# Fitting a Helical Minibinder to a Leptospira SnoaL-like Domain

The target was a SnoaL-like domain protein from an unclassified Leptospira, possibly one domain of a longer chain. Its site consisted mainly of β-strands bearing hydrophobic side chains among polar and charged ones, with a helix alongside.

Target sequence: MLFEKTFQEMPDLHATIHRYAFRDDILFIEMTFKATIAGESFAWDNIDRFLLANGKALERKAFFDPTELQRRFSNHSK

Starting minibinder, 76 residues: NLLEKAESMSDEELQKAMKRAIERLRELAEEGDDDEEEEEAQALLAKIAIIAFIYQARNGKPFDSKEFFELYALFQ

Folding the sequences together gives this model.
């Protein structure tokens, strides 16, 4: 939901994938997202954690600070 | 595993695997709505990220992944 709105309002959204680590069927992927929101650059760090088994992700969790992203969307999307 | 398989692929194989994974993920975004389909979608996100990283590392340039982020947004 948040990223669906993000896509509509940040058409230049991109990420740099920095590294990953894999242990005990758990995959961590570290990346930095960057975008322009209403003429202002914004970047945030994200770590995704996947529990992978049998071709499926039994769990997925994103670790990032949503506060600034949510605040910027509230100010710009009414 | 996924990492060993992806590291053994040629650039052409990586591009084809990326294309297939993105296509399947779009299908799941349009029609999938149960727990198994969500789990498949999340595994595809992980697969796409790994492929993108390996391609970027081999070619020495950032992966331009606008399509990846479009799909990432659909499954958040």
């Amino acid at each position: 939901m948040l990223f669906e709105k993000t896509f509509q309002e940040m058409p230049d959204l991109h990420a740099t994938i920095h590294r990953y680590a894999f242990r005990d069927d758990i995959l961590f992927i570290e990346m930095t997202f960057k975008a322009t929101i209403a003429g202002e650059s914004f970047a945030w760090d994200n770590i995704d954690r996947f529990l992978l088994a049998n071709g499926k992700a039994l769990e997925r969790k994103a670790f990032f600070d949503p506060t600034e992203l949510q605040r910027r969307f509230s100010n710009h999307s009414k | 595993n996924l990492l060993e398989k992806a590291e053994s692929m040629s650039d052409e194989e990586l591009q084809k695997a990326m294309k297939r994974a993105i296509e399947r993920l779009r299908e799941l975004a349009e029609e999938g709505d149960d727990d198994e389909e969500e789990e498949e979608a999340q595994a595809l996100l992980a697969k796409i990220a790994i492929i993108a990283f390996i391609y970027q590392a081999r070619n020495g340039k950032p992966f331009d992944s606008k399509e990846f982020f479009e799909l990432y947004a659909l499954f958040q």

All structures and binding changes described here were predicted by computation rather than observed in experiments. Each step was compared with the reference, meaning the best design up to that point. The first reference was the starting binder, which could not be placed on the target with confidence.

## Step 1: A73K

Binder A73, in helix 4, had no assignable partners. Introducing A73K decreased the predicted affinity, and the mutation was dropped. The variant also lacked a reliable pose, leaving the cause unknown.

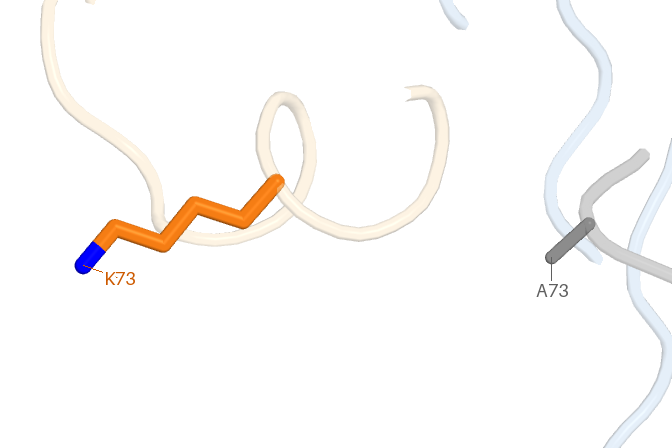
A73K, with the old binder laid onto the new pose, the old side chain gray and the new one orange; target residues, otherwise blue, are too distant to be drawn. These views use one predicted model apiece and draw its polar contacts as dashes; a bond that most other predictions lack is treated as absent in the text.

## Step 2: F53H

The contacts of binder F53, in helix 3, were likewise undefined. For modelled binding, F53H was harmful and was set aside. Histidine is more polar than phenylalanine, but no dependable structure linked that difference to the result.

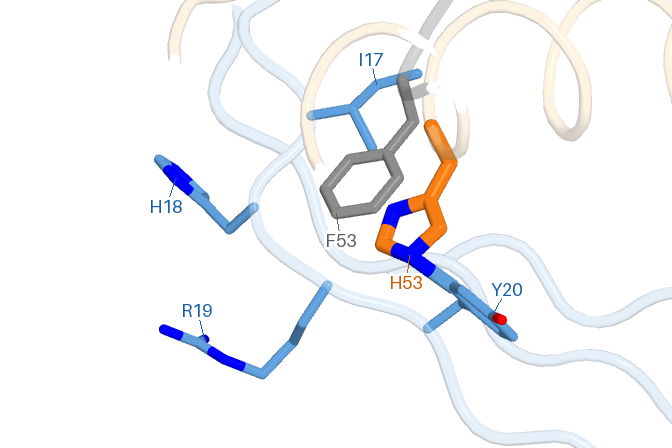
F53H with target I17, H18, R19 and Y20.

## Step 3: Y72Q

Glutamine replaced binder Y72, a helix 4 residue with no established contacts. Following Y72Q, the complex showed impaired computed binding, so tyrosine stayed. The placement remained too uncertain to suggest why.

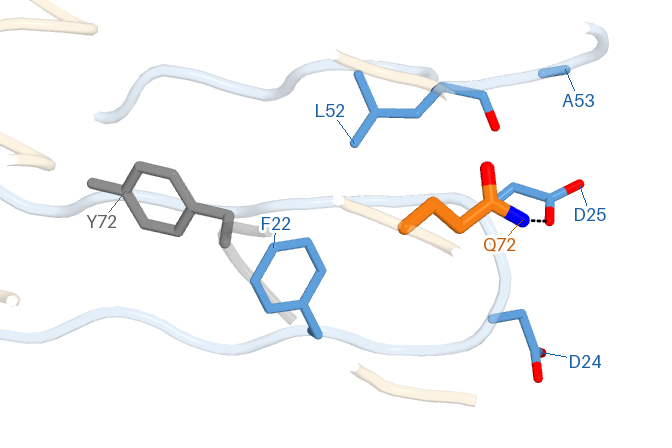
Y72Q, with the old binder laid onto the new pose, beside target F22, D24, D25, L52 and A53.

## Step 4: L45M

Binder L45, in helix 3, had no known partners either. The L45M variant was expected to bind about as well as the reference and was not adopted. Exchanging these similarly sized hydrophobic residues left the pose unresolved.

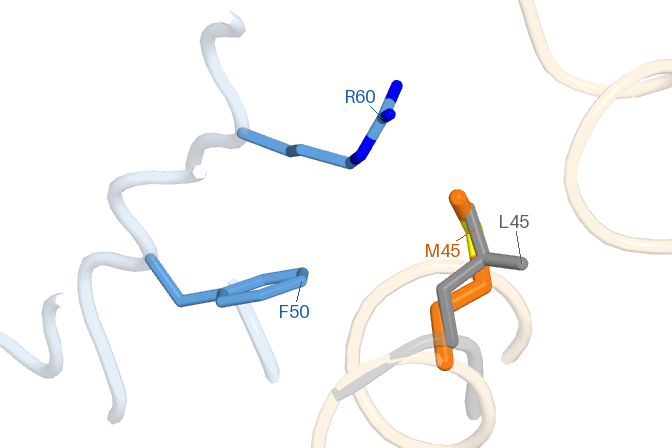
L45M with target F50 and R60.

## Step 5: A46Y

Tyrosine replaced binder A46, whose surroundings on helix 3 included no assignable target residue. With the reference as the baseline, A46Y lowered predicted affinity and was discarded. No trustworthy contacts emerged to explain the decline.

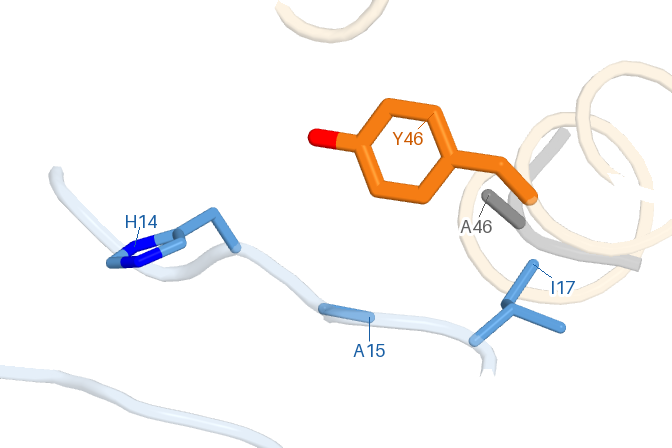
A46Y, with the old binder laid onto the new pose, beside target H14, A15 and I17.

## Step 6: L3T

Binder L3 lay early in helix 1, also without defined contacts. Introducing L3T greatly increased the predicted affinity, and the variant became the reference. A credible pose appeared, with binder T3 resting against target Y20 and F22. The short, partly polar threonine may have fitted beside these rings more easily than leucine, although there was no earlier pose for comparison.

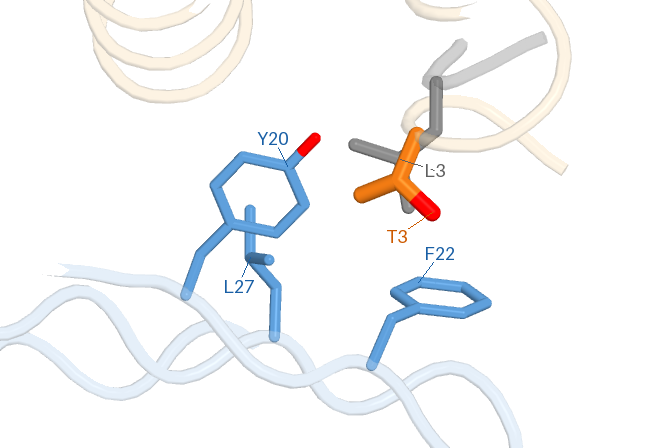
L3T with target Y20, F22 and L27.

## Step 7: I54V

Binder I54, in helix 3, only grazed target Y20. For computed binding, I54V was detrimental, and isoleucine was kept. Valine made the same marginal contact, so the interface offered no clear explanation.

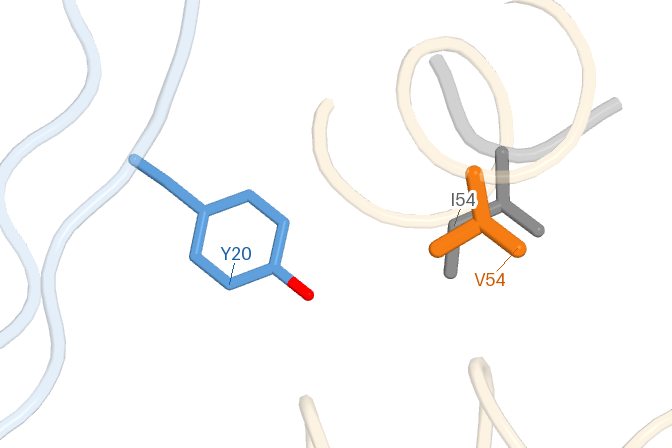
I54V with target Y20.

## Step 8: F53N

Binder F53 now lay against target I17, H18, R19 and Y20. Following F53N, predicted binding was severely impaired, and the mutation was rejected. The binder no longer had a reliable placement. A broad nonpolar ring probably covered this stretch of strand as a small amide could not, a reading also compatible with the earlier histidine result.

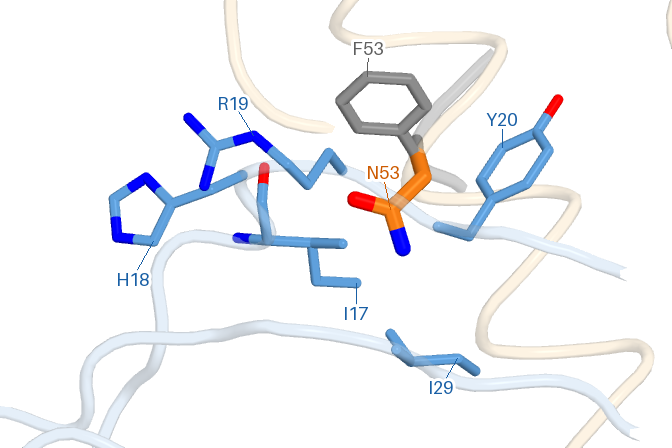
F53N, with the variant laid onto the earlier design's pose, beside target I17, H18, R19, Y20 and I29.

## Step 9: I54W

Binder I54, with its glancing contact to target Y20, was next enlarged to tryptophan. The I54W variant was expected to bind more weakly than the reference and was dropped. Its indole met target F7 in a different pose. Since both smaller and larger residues fared worse, isoleucine's shape may have supported the binding arrangement indirectly.

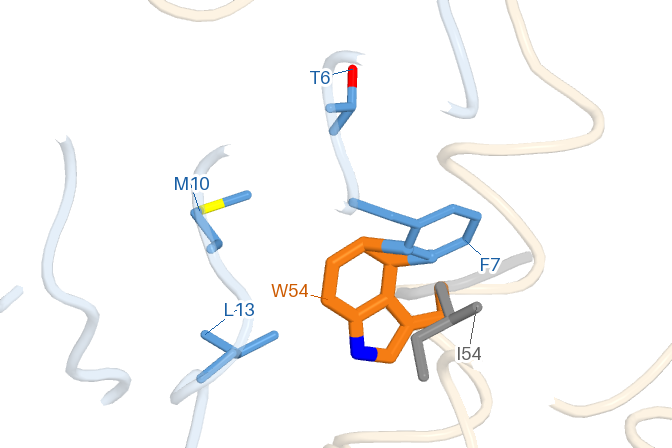
I54W, with the old binder laid onto the new pose, beside target T6, F7, M10 and L13.

## Step 10: A49L

Binder A49, in helix 3, scarcely reached target I17 and I29. Relative to the reference, A49L raised modelled affinity and was carried forward with L3T.

The leucine nestled against target I29, M31 and F50, probably filling hydrophobic space that alanine had left open. Elsewhere, binder L45 gained contact with target F50, binder F69 met target L13, and binder Q56 formed a hydrogen bond to the backbone of target I17. One better-fitting side chain thus appeared to seat the wider interface more closely.

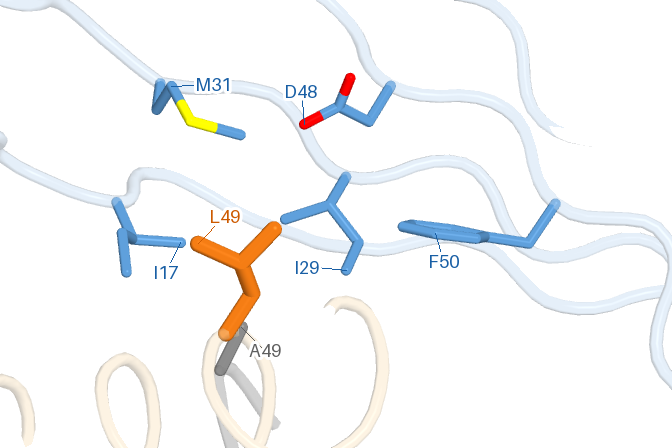
A49L with target I17, I29, M31, D48 and F50.

## Step 11: L49Y

Tyrosine replaced the new binder L49, which touched target I29, M31 and F50. Introducing L49Y sharply decreased the predicted affinity, so leucine remained. Tyrosine kept those partners and added target I17, so lost contacts were not the explanation. Its rigid ring may have been too bulky, or its hydroxyl costly to bury among nonpolar groups.

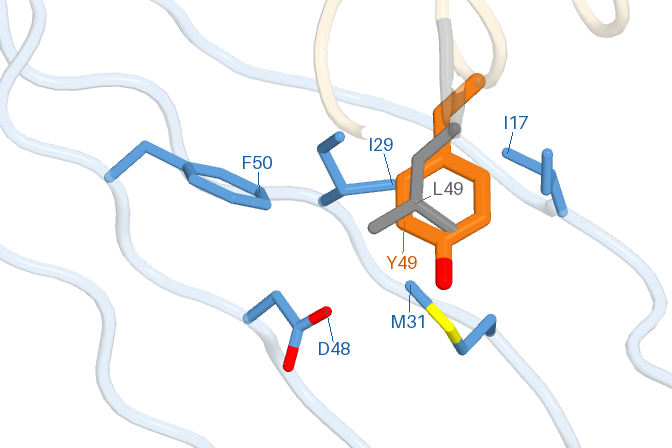
L49Y with target I17, I29, M31, D48 and F50.

## Step 12: F69H

Binder F69, in helix 4, sat among target L13, H14, A15 and F33. For predicted binding, F69H was harmful and was not retained. Histidine touched target P11 and L13 and hydrogen-bonded to the P11 backbone, while binder Y72 lost its hydrogen bond to target R60. The new polar interaction apparently did not repay that loss and the reduced nonpolar packing.

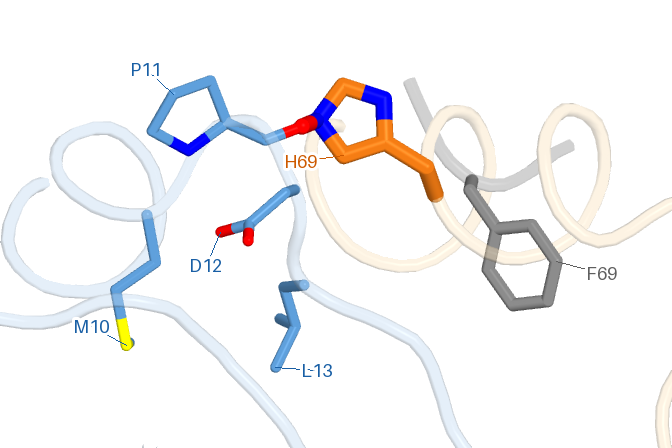
F69H, with the old binder laid onto the new pose, beside target M10, P11, D12 and L13.

## Step 13: F69K

Lysine then replaced binder F69, removing the same ring from target L13, H14, A15 and F33. The F69K variant was expected to bind less well than the reference and was discarded.

Lysine touched only target P11. Binder Y72 and Q76 lost their hydrogen bonds to target R60, and binder A73 parted from target F7. Both substitutions at this position suggested that the phenyl ring helped hold helix 4 against the target.

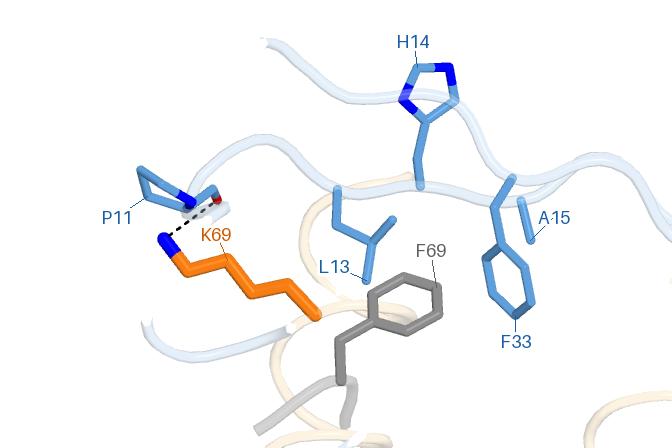
F69K with target P11, L13, H14, A15 and F33.

## Step 14: A43G and E70R

Binder A43, in helix 3, rested on target K56 and A57, whereas binder E70, in helix 4, had no persistent target partner. Against the reference, A43G and E70R together raised computed affinity, and both were kept.

Glycine lightly brushed target G55, K56 and A57, and arginine found no lasting contact. Removing a methyl group might have eased a close approach, and reversing a charge might have altered longer-range electrostatics. The contacts did not explain the gain, and neither mutation was tested alone.

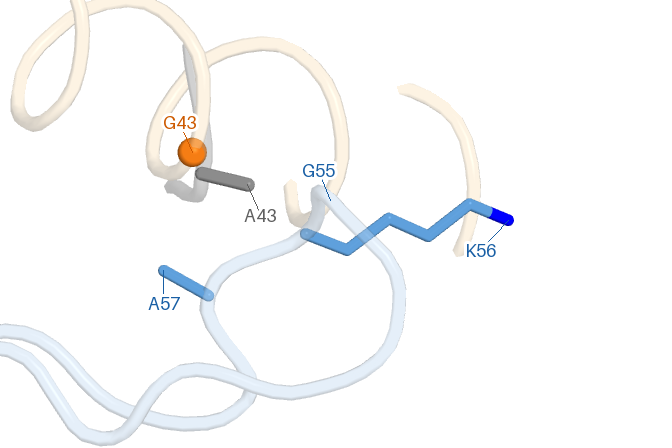
A43G with target G55, K56 and A57.

## Step 15: Q56M

Binder Q56, in helix 3, hydrogen-bonded to the backbone of target I17. Following Q56M, the complex showed greatly impaired modelled binding, and glutamine was retained. Methionine lay against target A57, E59 and R60 in a changed pose. It has no side-chain amide to pair with an exposed strand backbone, suggesting that the original bond helped set the binder's orientation.

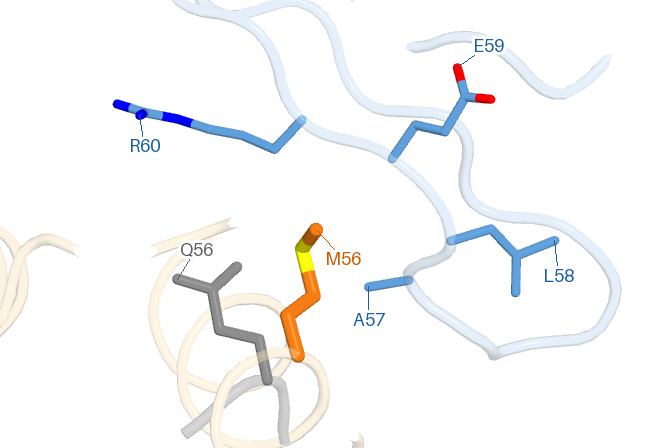
Q56M, with the old binder laid onto the new pose, beside target A57, L58, E59 and R60.

## Step 16: Q42I and Y72L

Binder Q42, in helix 3, touched target R60. Binder Y72 leaned on target F33 and D48 and hydrogen-bonded to D48 and R60. For predicted binding, combining Q42I with Y72L was very harmful, and neither was kept.

The isoleucine reached target F50, A57 and R60, but the leucine retained only target F33, and binder L49 lost contact with target M31. Losing tyrosine's hydrogen bonds was a plausible cause, though the effects of the two mutations could not be separated.

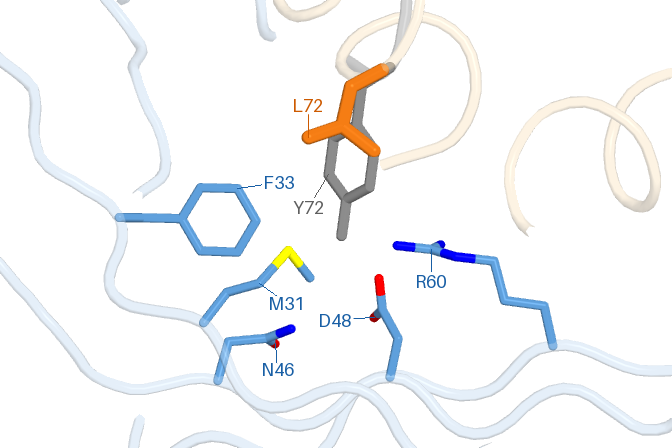
Y72L with target M31, F33, N46, D48 and R60.

## Step 17: Y72Q

Y72Q was tried again, now with binder Y72 engaging target F33, D48 and R60. With the reference as the baseline, it lowered predicted affinity steeply and was rejected.

Glutamine made no stable target contact. Binder L45 gained target R60, but binder F69 lost target L13 and F33, and binder Q76 lost its hydrogen bond to R60. Polarity alone seemed insufficient: tyrosine probably supplied both a packing surface and the reach to bring a hydroxyl to the charged pair.

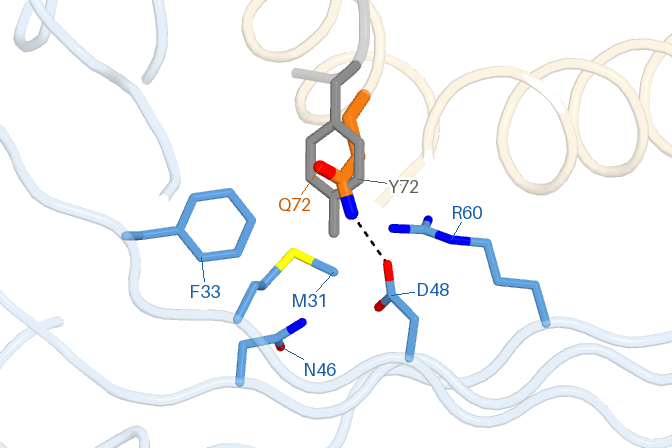
Y72Q with target M31, F33, N46, D48 and R60.

## The design carrying L3T, A43G, A49L and E70R

The best design came from step 14. It had a confidently modelled interface and was predicted to bind far better than the start.

Final sequence: NLTEKAESMSDEELQKAMKRAIERLRELAEEGDDDEEEEEAQGLLAKILIIAFIYQARNGKPFDSKEFFRLYALFQ

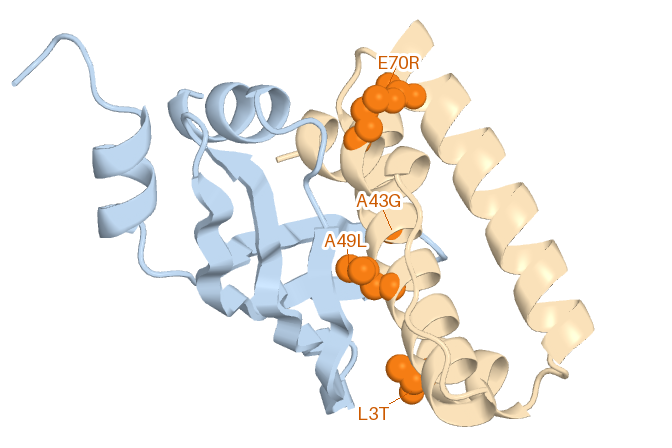
The whole final complex, with the target pale blue, the binder pale orange and side chains that differ from the start as orange spheres.

## What this target wants from a binder

On binder helix 3, the predictions favored hydrophobic groups of matching size: leucine at 49 against target I17, I29, M31 and F50, and phenylalanine at 53 across target I17 to Y20. Binder L45, A46 and I50 extended this nonpolar face, while glutamine at 56 supplied a hydrogen bond to the target backbone.

On binder helix 4, they favored phenylalanine at 69 beside target L13 and F33, and tyrosine at 72 bonding to target D48 and R60. In helix 1, threonine at 3 was much preferred to leucine and met target Y20 and F22. Binder G43 and R70 were supported only as a pair.

The predictions argued against polar replacements for binder F53 or F69, alanine or tyrosine at 49, valine or tryptophan at 54, methionine at 56 and glutamine at 72. They favored side chains matched to their surroundings in both shape and polarity over those that merely added a contact.